The target is the putative Se/S carrier protein-like domain-containing protein from Oceanospirillales.

Target sequence: MKRAFILLNNMRSAIKAEAWCREQSIACEVIPVPRQLSSECGMCLEIDSERADHVQKQLLAAGFSLTLAYL

Starting nanobody, numbered sequentially along the chain: EVQLVESGGGLVQPGGSLRLSCAASGFTSGPVLMAWFRQAPGKEREGVSGIDTSSGSTYYADSVKGRFTISSDNAKNTVYLQMNSLRPEDTAVYYCARFDLVRVSGITKVADEYWGKGTLVTVSS

Backbone model:
Amino acid sequence: MKRAFILLNNMRSAIKAEAWCREQSIACEVIPVPRQLSSECGMCLEIDSERADHVQKQLLAAGFSLTLAYL
Amino acid sequence: EVQLVESGGGLVQPGGSLRLSCAASGFTSGPVLMAWFRQAPGKEREGVSGIDTSSGSTYYADSVKGRFTISSDNAKNTVYLQMNSLRPEDTAVYYCARFDLVRVSGITKVADEYWGKGTLVTVSS
């Protein structure tokens, strides 16, 4: 099963997106960005892969700038 | 020419209703996210509602859930926002936005982002 990650522009945005998801009862976790996705250290939001397309659109419609990636 | 045109704004009393329209022209077909944002004077623009035009899935800010309904008419390339039970805090310029998504090698990102000029909604007694 592939894992799904929401990549945001910076750590502040990742924290805001996590808070927004928790308020909406969306399961999520802030984790280090997997090295397969970036050579730089950073944080991203891991979410349920089966809901990931929906969550990306929720976040976009809420005003977040982000990229969705699967591994 | 690519264009998003909002209409339907105006002055309405608290508890009233308005229906906003966003007509899209010049775009090619494809899966897109259409959304409404609003900006009140002195405040940051905020997301109101969105719709995935291919699946019909809808998204709402908590502040508008149960009062606003987003819908689309794909044959007319138009998205609507039905606003009921309006409150003074809903006063804002409402913008239609379109996000063109692209999926490449397990990555989905916004390839292009388009915004209308906005339509003013004023809720006042």
């Amino acid at each position: 099963m592939k894992r799904a990650f929401i990549l945001l522009n910076n750590m502040r945005s990742a924290i805001k997106a996590e808070a927004w998801c928790r308020e909406q009862s969306i399961a999520c976790e802030v984790i280090p960005v997997p090295r397969q996705l970036s050579s730089e250290c950073g944080m991203c939001l891991e979410i349920d892969s089966e809901r990931a397309d929906h969550v990306q659109k929720q976040l976009l419609a809420a005003g977040f700038s982000l990229t969705l990636a699967y591994l | 020419e690519v264009q998003l045109v909002e209409s339907g704004g105006g002055l309405v009393q608290p508890g009233g209703s308005l229906r906003l329209s966003c007509a899209a022209s010049g775009f090619t077909s494809g899966p897109v996210l259409m959304a409404w944002f609003r900006q009140a004077p002195g405040k940051e623009r905020e997301g109101v509602s969105g719709i995935d035009t291919s699946s019909g899935s809808t998204y709402y800010a908590d502040s508008v859930k149960g009062r606003f309904t987003i819908s689309s008419d794909n044959a007319k390339n138009t998205v609507y926002l039905q606003m009921n039970s309006l409150r003074p805090e809903d006063t804002a310029v409402y913008y239609c936005a379109r996000f063109d998504l692209v999926r490449v090698s397990g990555i989905t990102k916004v390839a292009d982002e388009y915004w209308g000029k906005g339509t003013l909604v004023t809720v006042s007694s």

All structures and effects on binding here are computed rather than measured, and may be mistaken.

## Trial 1: L33F and Y59F

The starting nanobody, our first incumbent, receives L33F in CDR1 and Y59F in CDR2, and predicted affinity decreases sharply. Binder Leu33 rests against target Lys57 and Leu60, and phenylalanine there also reaches Ala61. Binder residue 59, stripped of its hydroxyl, keeps target His54, Lys57 and Gln58 but loses Ala61. Binder Leu101 also leaves target Lys57, and binder Lys65 loses its hydrogen bond to target Gln24. The ring at 33 may crowd its neighbours, though either change could be responsible.

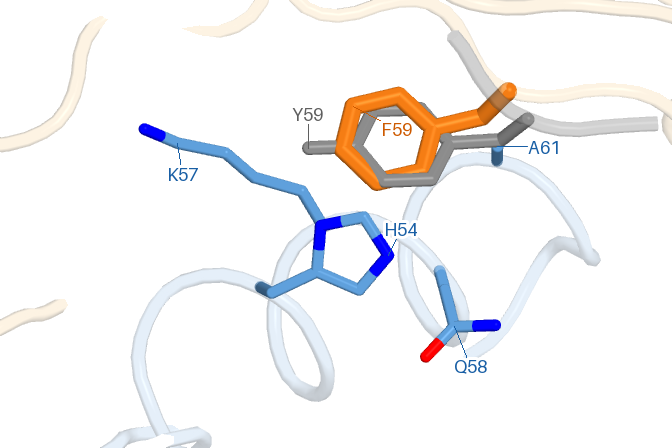
Y59F beside target His54, Lys57, Gln58 and Ala61, with the old side chain gray, the new one orange and target residues blue. The close-ups each come from a single predicted structure, whose polar contacts are dashed; the discussion ignores those that don't recur across predictions.

## Trial 2: D100E and T108V

With D100E and T108V in CDR3, the design ranks far higher and becomes the incumbent. Neither acid at binder position 100 makes lasting contact with the target. Binder Val108, like the threonine before it, lies against target Gln56 and Leu68 and hydrogen-bonds to both through its backbone. Replacing a hydroxyl with a methyl preserves the branched shape and plausibly suits the nonpolar leucine better, although this pair alone cannot assign the credit.

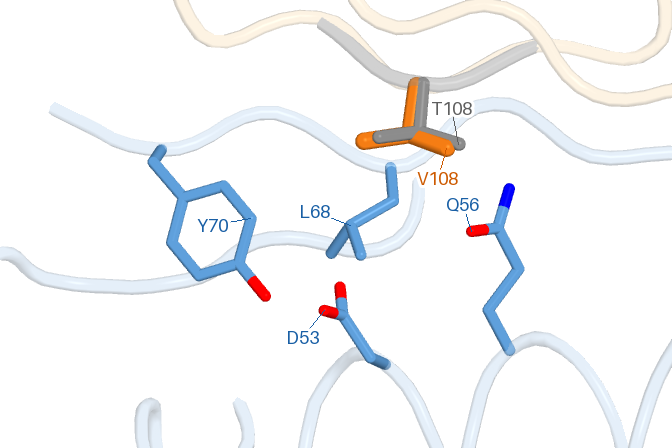
T108V with target Asp53, Gln56, Leu68 and Tyr70.

## Trial 3: S55D and V104I

S55D in CDR2 and V104I in CDR3 leave predicted affinity about the same, so the incumbent stays. Neither position engages the target consistently, before or after. The added charge and extra carbon probably have no partner to act on.

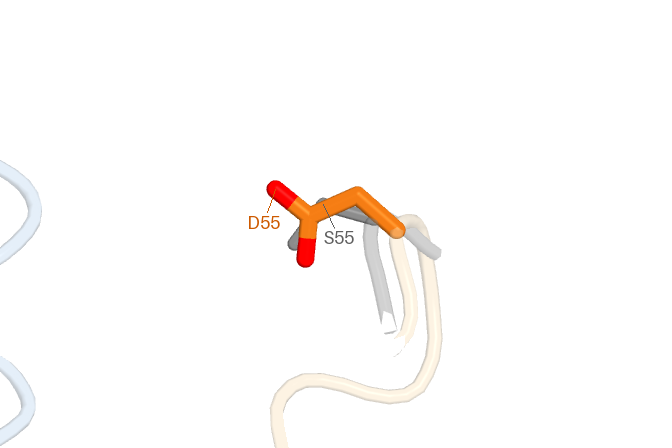
S55D, with no target residue close enough to draw.

## Trial 4: L101S and G106R

L101S and G106R both alter CDR3, and the modelled interface deteriorates badly. Binder Leu101 covers target Lys57 and Leu60, whereas the small, polar serine only grazes Gln56. Binder Arg106 retains glycine's backbone hydrogen bond with target Tyr70 and adds contact with Leu37, Tyr70 and Leu71. However, binder Arg103 loses its salt bridge to target Asp53, and binder Val108 separates from target Gln56. The new contacts apparently cannot make up for a loop that is less well seated.

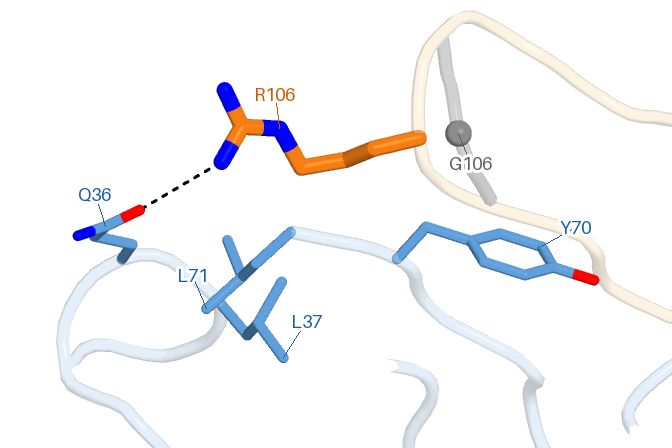
G106R with target Gln36, Leu37, Tyr70 and Leu71.

## Trial 5: G50S and D52N

The CDR2 pair G50S and D52N ranks far lower. In the incumbent, binder Gly50 just brushes target Ala61, and binder Asp52 forms a salt bridge with target Lys57. The variant cannot be placed reliably on the target, so its contacts are unknown. Neutralizing the aspartate or adding a side chain where glycine leaves room could each explain the decline.

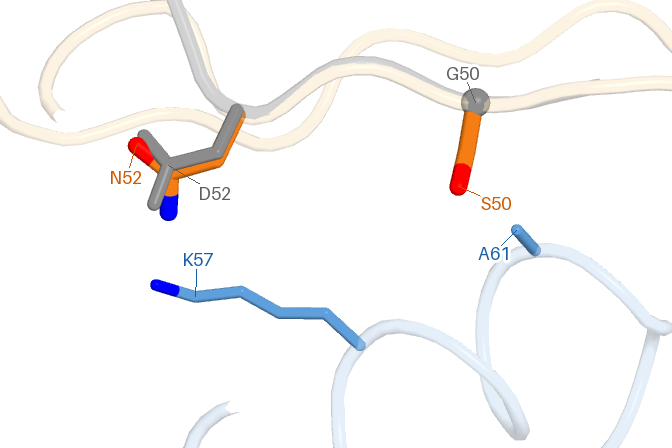
D52N and G50S laid onto the incumbent's pose, with target Lys57 and Ala61.

## Trial 6: S55D and V102I

Combining S55D with V102I in CDR3 makes no appreciable difference to the ranking, and neither change is kept. Binder residues 55 and 102 have no stable target partner in either form. As at position 104, a slightly larger hydrophobic side chain seems to be tolerated without contributing.

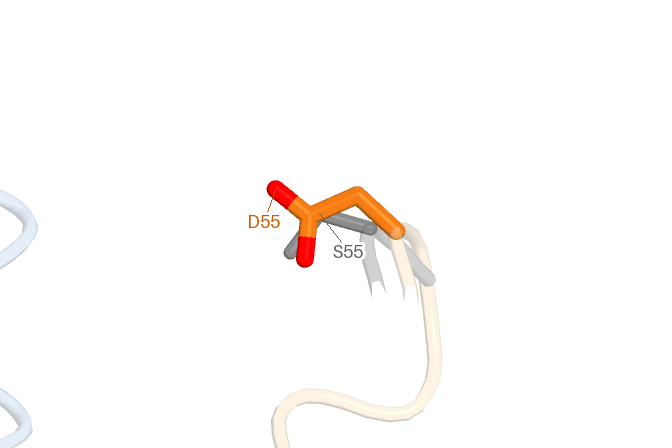
S55D on the binder, with no target residue within drawing range.

## Trial 7: A35Y and Y59F

When A35Y in CDR1 accompanies Y59F, predicted affinity falls steeply. Binder Ala35 has no regular target contact in the incumbent, while Tyr59 lies along target His54, Lys57 and Gln58. No dependable binding arrangement emerges for the variant. A tyrosine may be too bulky for position 35, but Y59F has now appeared in two much poorer designs, so the missing hydroxyl is also a suspect.

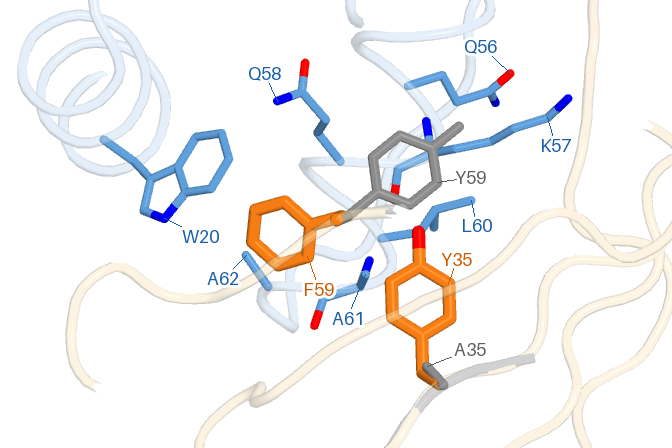
Y59F and A35Y laid onto the incumbent's pose, with target residues including Trp20, Lys57, Gln58, Leu60 and Ala61.

## Trial 8: S55D and E100D

S55D is paired with E100D, which restores the original aspartate, and the modelled interface is essentially unchanged. Neither binder position holds a contact with the target, and the incumbent keeps Glu100. A reversion like this helps untangle an earlier pair: since S55D appears neutral each time, the large gain in trial 2 most likely comes from T108V.

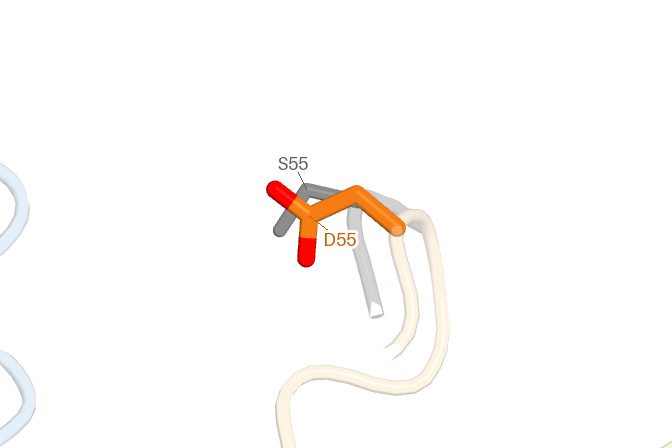
The S55D site, with no target residue near enough to show.

## Trial 9: L33F and V108M

A design carrying L33F and V108M ranks far below the incumbent. Binder Phe33 again adds target Ala61, while binder Met108 keeps both backbone hydrogen bonds and its contact with target Leu68 but no longer nestles against Gln56. Binder Phe37, Leu101 and Ile107 lose target Ala61, Lys57 and Ala69, respectively. Both Phe33 variants part Leu101 from that lysine, which suggests crowding, though flexible methionine may also fit less neatly than valine.

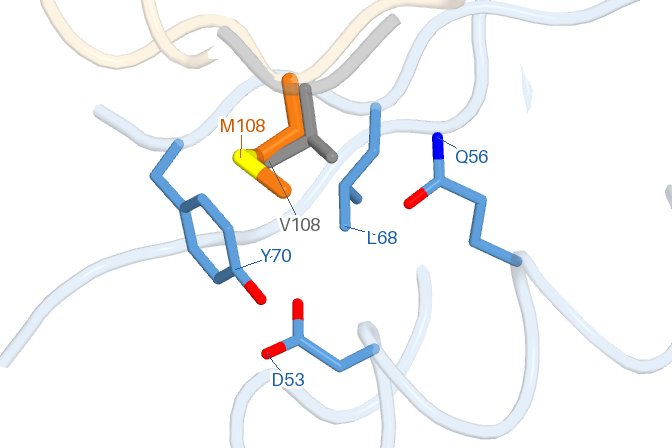
V108M with target Asp53, Gln56, Leu68 and Tyr70.

## Trial 10: A35M and G106P

A35M in CDR1 and G106P in CDR3 bring a large decrease in predicted affinity. Binder Met35 reaches target Ala61, Pro106 preserves the backbone hydrogen bond with target Tyr70, and binder Ile107 gains target Thr67. These contacts do not explain the loss. Methionine might strain the nanobody's own packing, or proline might restrict a loop that needs some freedom.

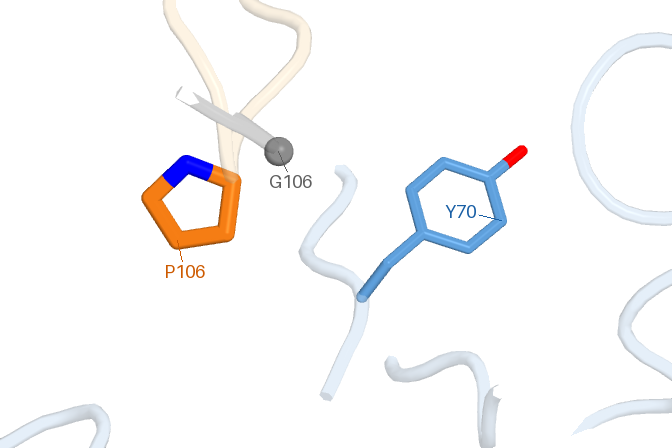
G106P with target Tyr70.

## Trial 11: Y59E and R103P

After Y59E in CDR2 and R103P in CDR3, the modelled interface deteriorates severely. The first change removes the ring that lies over target His54, Lys57 and Gln58. The second removes the charge paired with target Asp53 and constrains the backbone. Either could be costly, and the variant's placement is too uncertain to show new contacts.

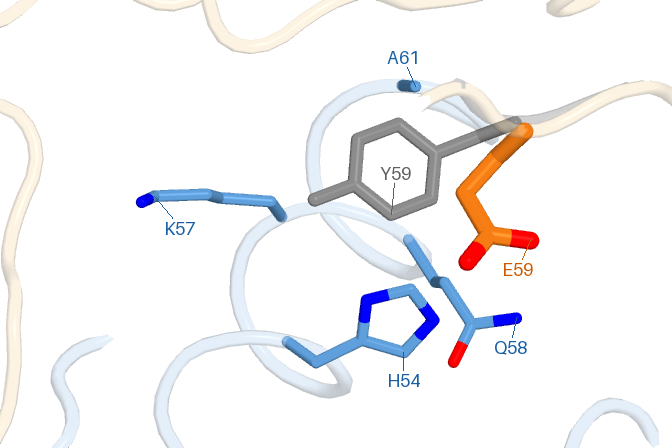
Y59E laid onto the incumbent's pose, with target His54, Lys57, Gln58 and Ala61.

## Trial 12: L101I and V108Y

Introducing L101I and V108Y into CDR3 lowers the ranking. Binder Ile101 still meets target Lys57 and Leu60. Binder Tyr108 keeps the backbone hydrogen bonds and target Leu68, but trades packing against Gln56 for Tyr70. Target Asp53 loses its salt bridge with binder Arg103 and now lies near the similarly charged binder Asp52. The altered shapes may shift the interface into a less favorable arrangement of charges.

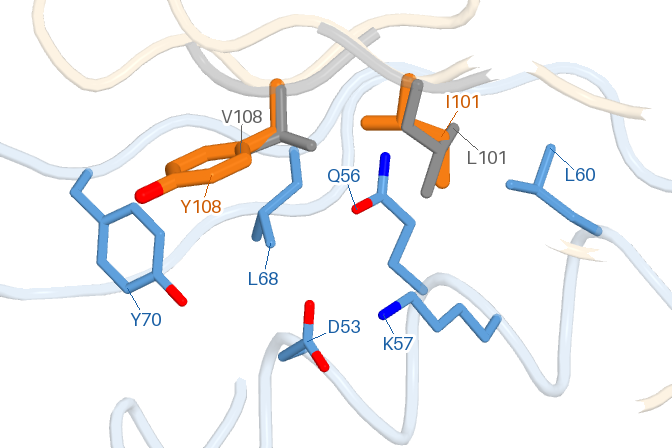
V108Y and L101I with target Asp53, Gln56, Lys57, Leu60, Leu68 and Tyr70.

## Trial 13: R103L and G106I

R103L and G106I make CDR3 more hydrophobic, and predicted affinity decreases. Binder Leu103 finds nothing to replace arginine's salt bridge with target Asp53, which again ends up near binder Asp52. Binder Ile106 maintains the backbone hydrogen bond with target Tyr70 and also leans against that residue. Removing a positive charge near two acids is a plausible cause, though it is not tested alone.

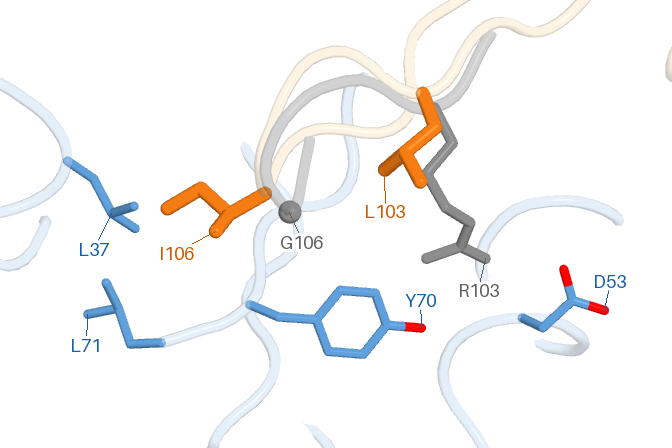
G106I and R103L with target Leu37, Asp53, Tyr70 and Leu71.

## Trial 14: S57L and G106I

With S57L in CDR2 alongside G106I, the design ranks about level with the incumbent, which is retained. Binder residue 57 only skims target His54 in either form, and Ile106 keeps the backbone bond to target Tyr70. Binder Leu101 moves from target Lys57 to Gln56, and binder Lys109 leaves target Thr67.

Binder Arg103 also loses its salt bridge and approaches target Lys2, while binder Asp52 nears target Asp53. Since all this carries no evident net cost, a broken Arg103 bridge is unlikely to be the whole explanation for the earlier declines.

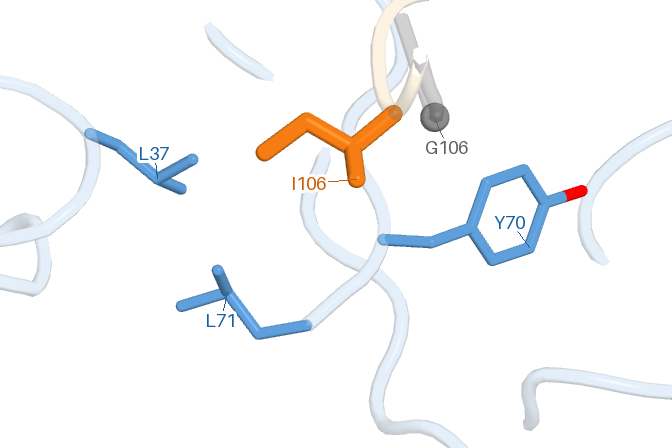
G106I with target Leu37, Tyr70 and Leu71.

## Trial 15: P31E and I107F

P31E in CDR1 and I107F in CDR3 improve the modelled interface, and both pass into a new incumbent. Where binder Pro31 has no lasting contact, Glu31 lies against target Lys57 and forms a salt bridge with it. Binder Ile107 meets only target Ala69, but Phe107 spreads across Leu7, Leu37, Thr67 and Ala69, a largely nonpolar patch suited to a broad ring. Binder Leu33 also gains target Ala61.

These gains apparently outweigh the loss of target Thr67 by binder Lys109 and the like charges brought together: binder Glu31 near target Asp53, and binder Arg103 near target Lys57. Either change, or both, could supply the benefit.

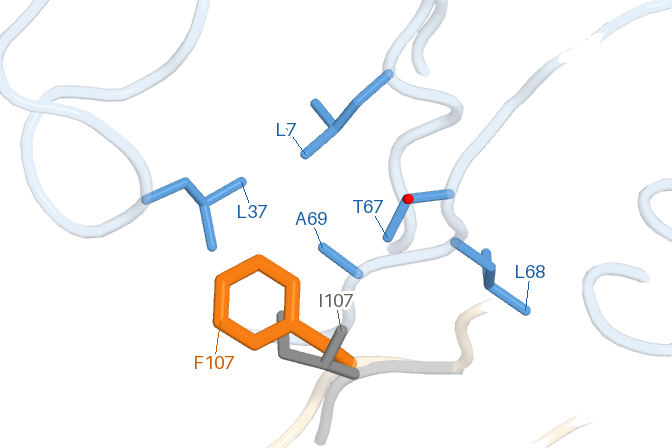
I107F with target Leu7, Leu37, Thr67, Leu68 and Ala69.

## Trial 16: D52Q and R103E

The changes D52Q in CDR2 and R103E in CDR3 send predicted affinity far lower. In the incumbent, binder Asp52 pairs with target Lys57 and binder Arg103 with target Asp53. Glutamine removes the first charge, and glutamate reverses the second. Lost charge complementarity is a reasonable inference, but the variant yields no trustworthy complex in which to check it.

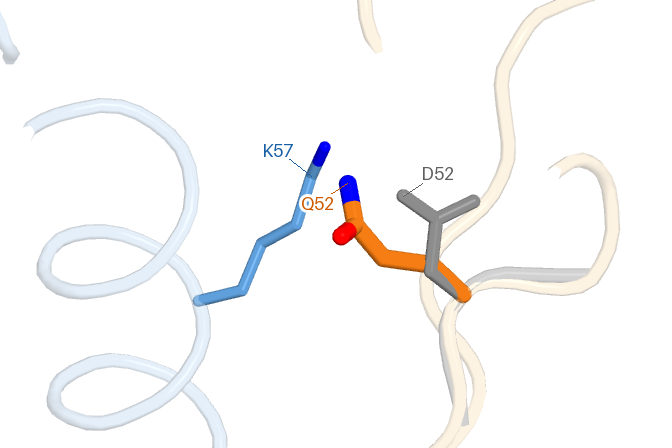
D52Q laid onto the incumbent's pose, with target Lys57.

## Trial 17: L101V and R103K

L101V and R103K, both in CDR3, produce a design that ranks much lower. Binder Leu101 presses against target Lys57, whereas the shorter valine makes only glancing contact with Gln56 and Leu60. Binder Lys103 remains positive but does not sustain the bridge to target Asp53, which now sits near binder Asp52. Reach and shape may therefore matter even when the chemical class is preserved.

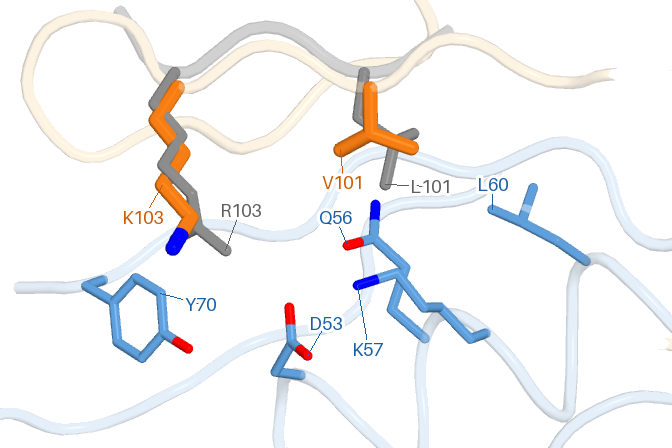
L101V and R103K with target Asp53, Gln56, Lys57, Leu60 and Tyr70.

## The resulting design

The best design is the incumbent from trial 15, carrying P31E, D100E, I107F and T108V. It ranks far higher than the start, and its interface is predicted with confidence.

Final sequence: EVQLVESGGGLVQPGGSLRLSCAASGFTSGEVLMAWFRQAPGKEREGVSGIDTSSGSTYYADSVKGRFTISSDNAKNTVYLQMNSLRPEDTAVYYCARFELVRVSGFVKVADEYWGKGTLVTVSS

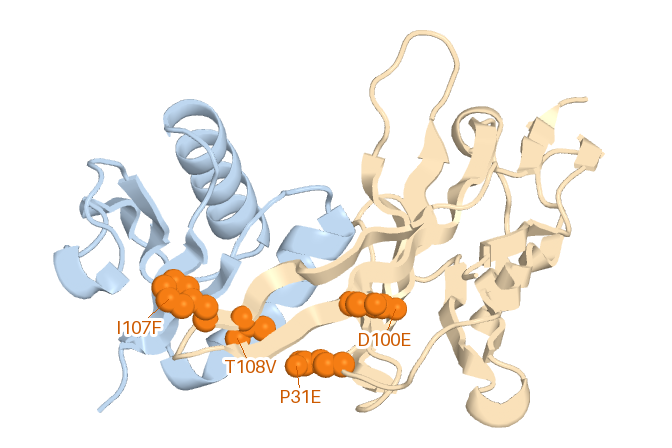
The whole final complex, with the target pale blue, the binder pale orange and side chains that differ from the start as orange spheres.

## What the target wants

Along the target helix from Asp53 to Ala62, the predictions favor a binder that surrounds Lys57 with acids for its charge and nonpolar surfaces for its long stem. Binder Glu31 and Asp52 provide the acids, while Leu33, Tyr59 and Leu101 provide the packing. Binder Tyr59 also hydrogen-bonds to target His54 in the final model, and binder Phe37 and Val110 cover target Ala61 and Leu60, respectively. Arginine is the preferred residue at binder position 103, opposite target Asp53.

Along the target strand from Thr67 to Tyr70, the favored CDR3 makes backbone hydrogen bonds from positions 106 and 108. A compact, nonpolar valine at 108 is the best-supported single change. An aromatic ring at 107, introduced together with Glu31, extends the contact to target Leu7 and Leu37.

The predictions disfavor designs that enlarge binder residues 33, 35 or 108, shorten Leu101, neutralize Asp52, or replace Tyr59 or Arg103, although each of these warnings rests on paired changes. The substitutions tried at binder positions 55, 57, 100, 102 and 104 appear to matter little. New contacts look most promising when they leave the existing fit around target Gln56 and Lys57 intact.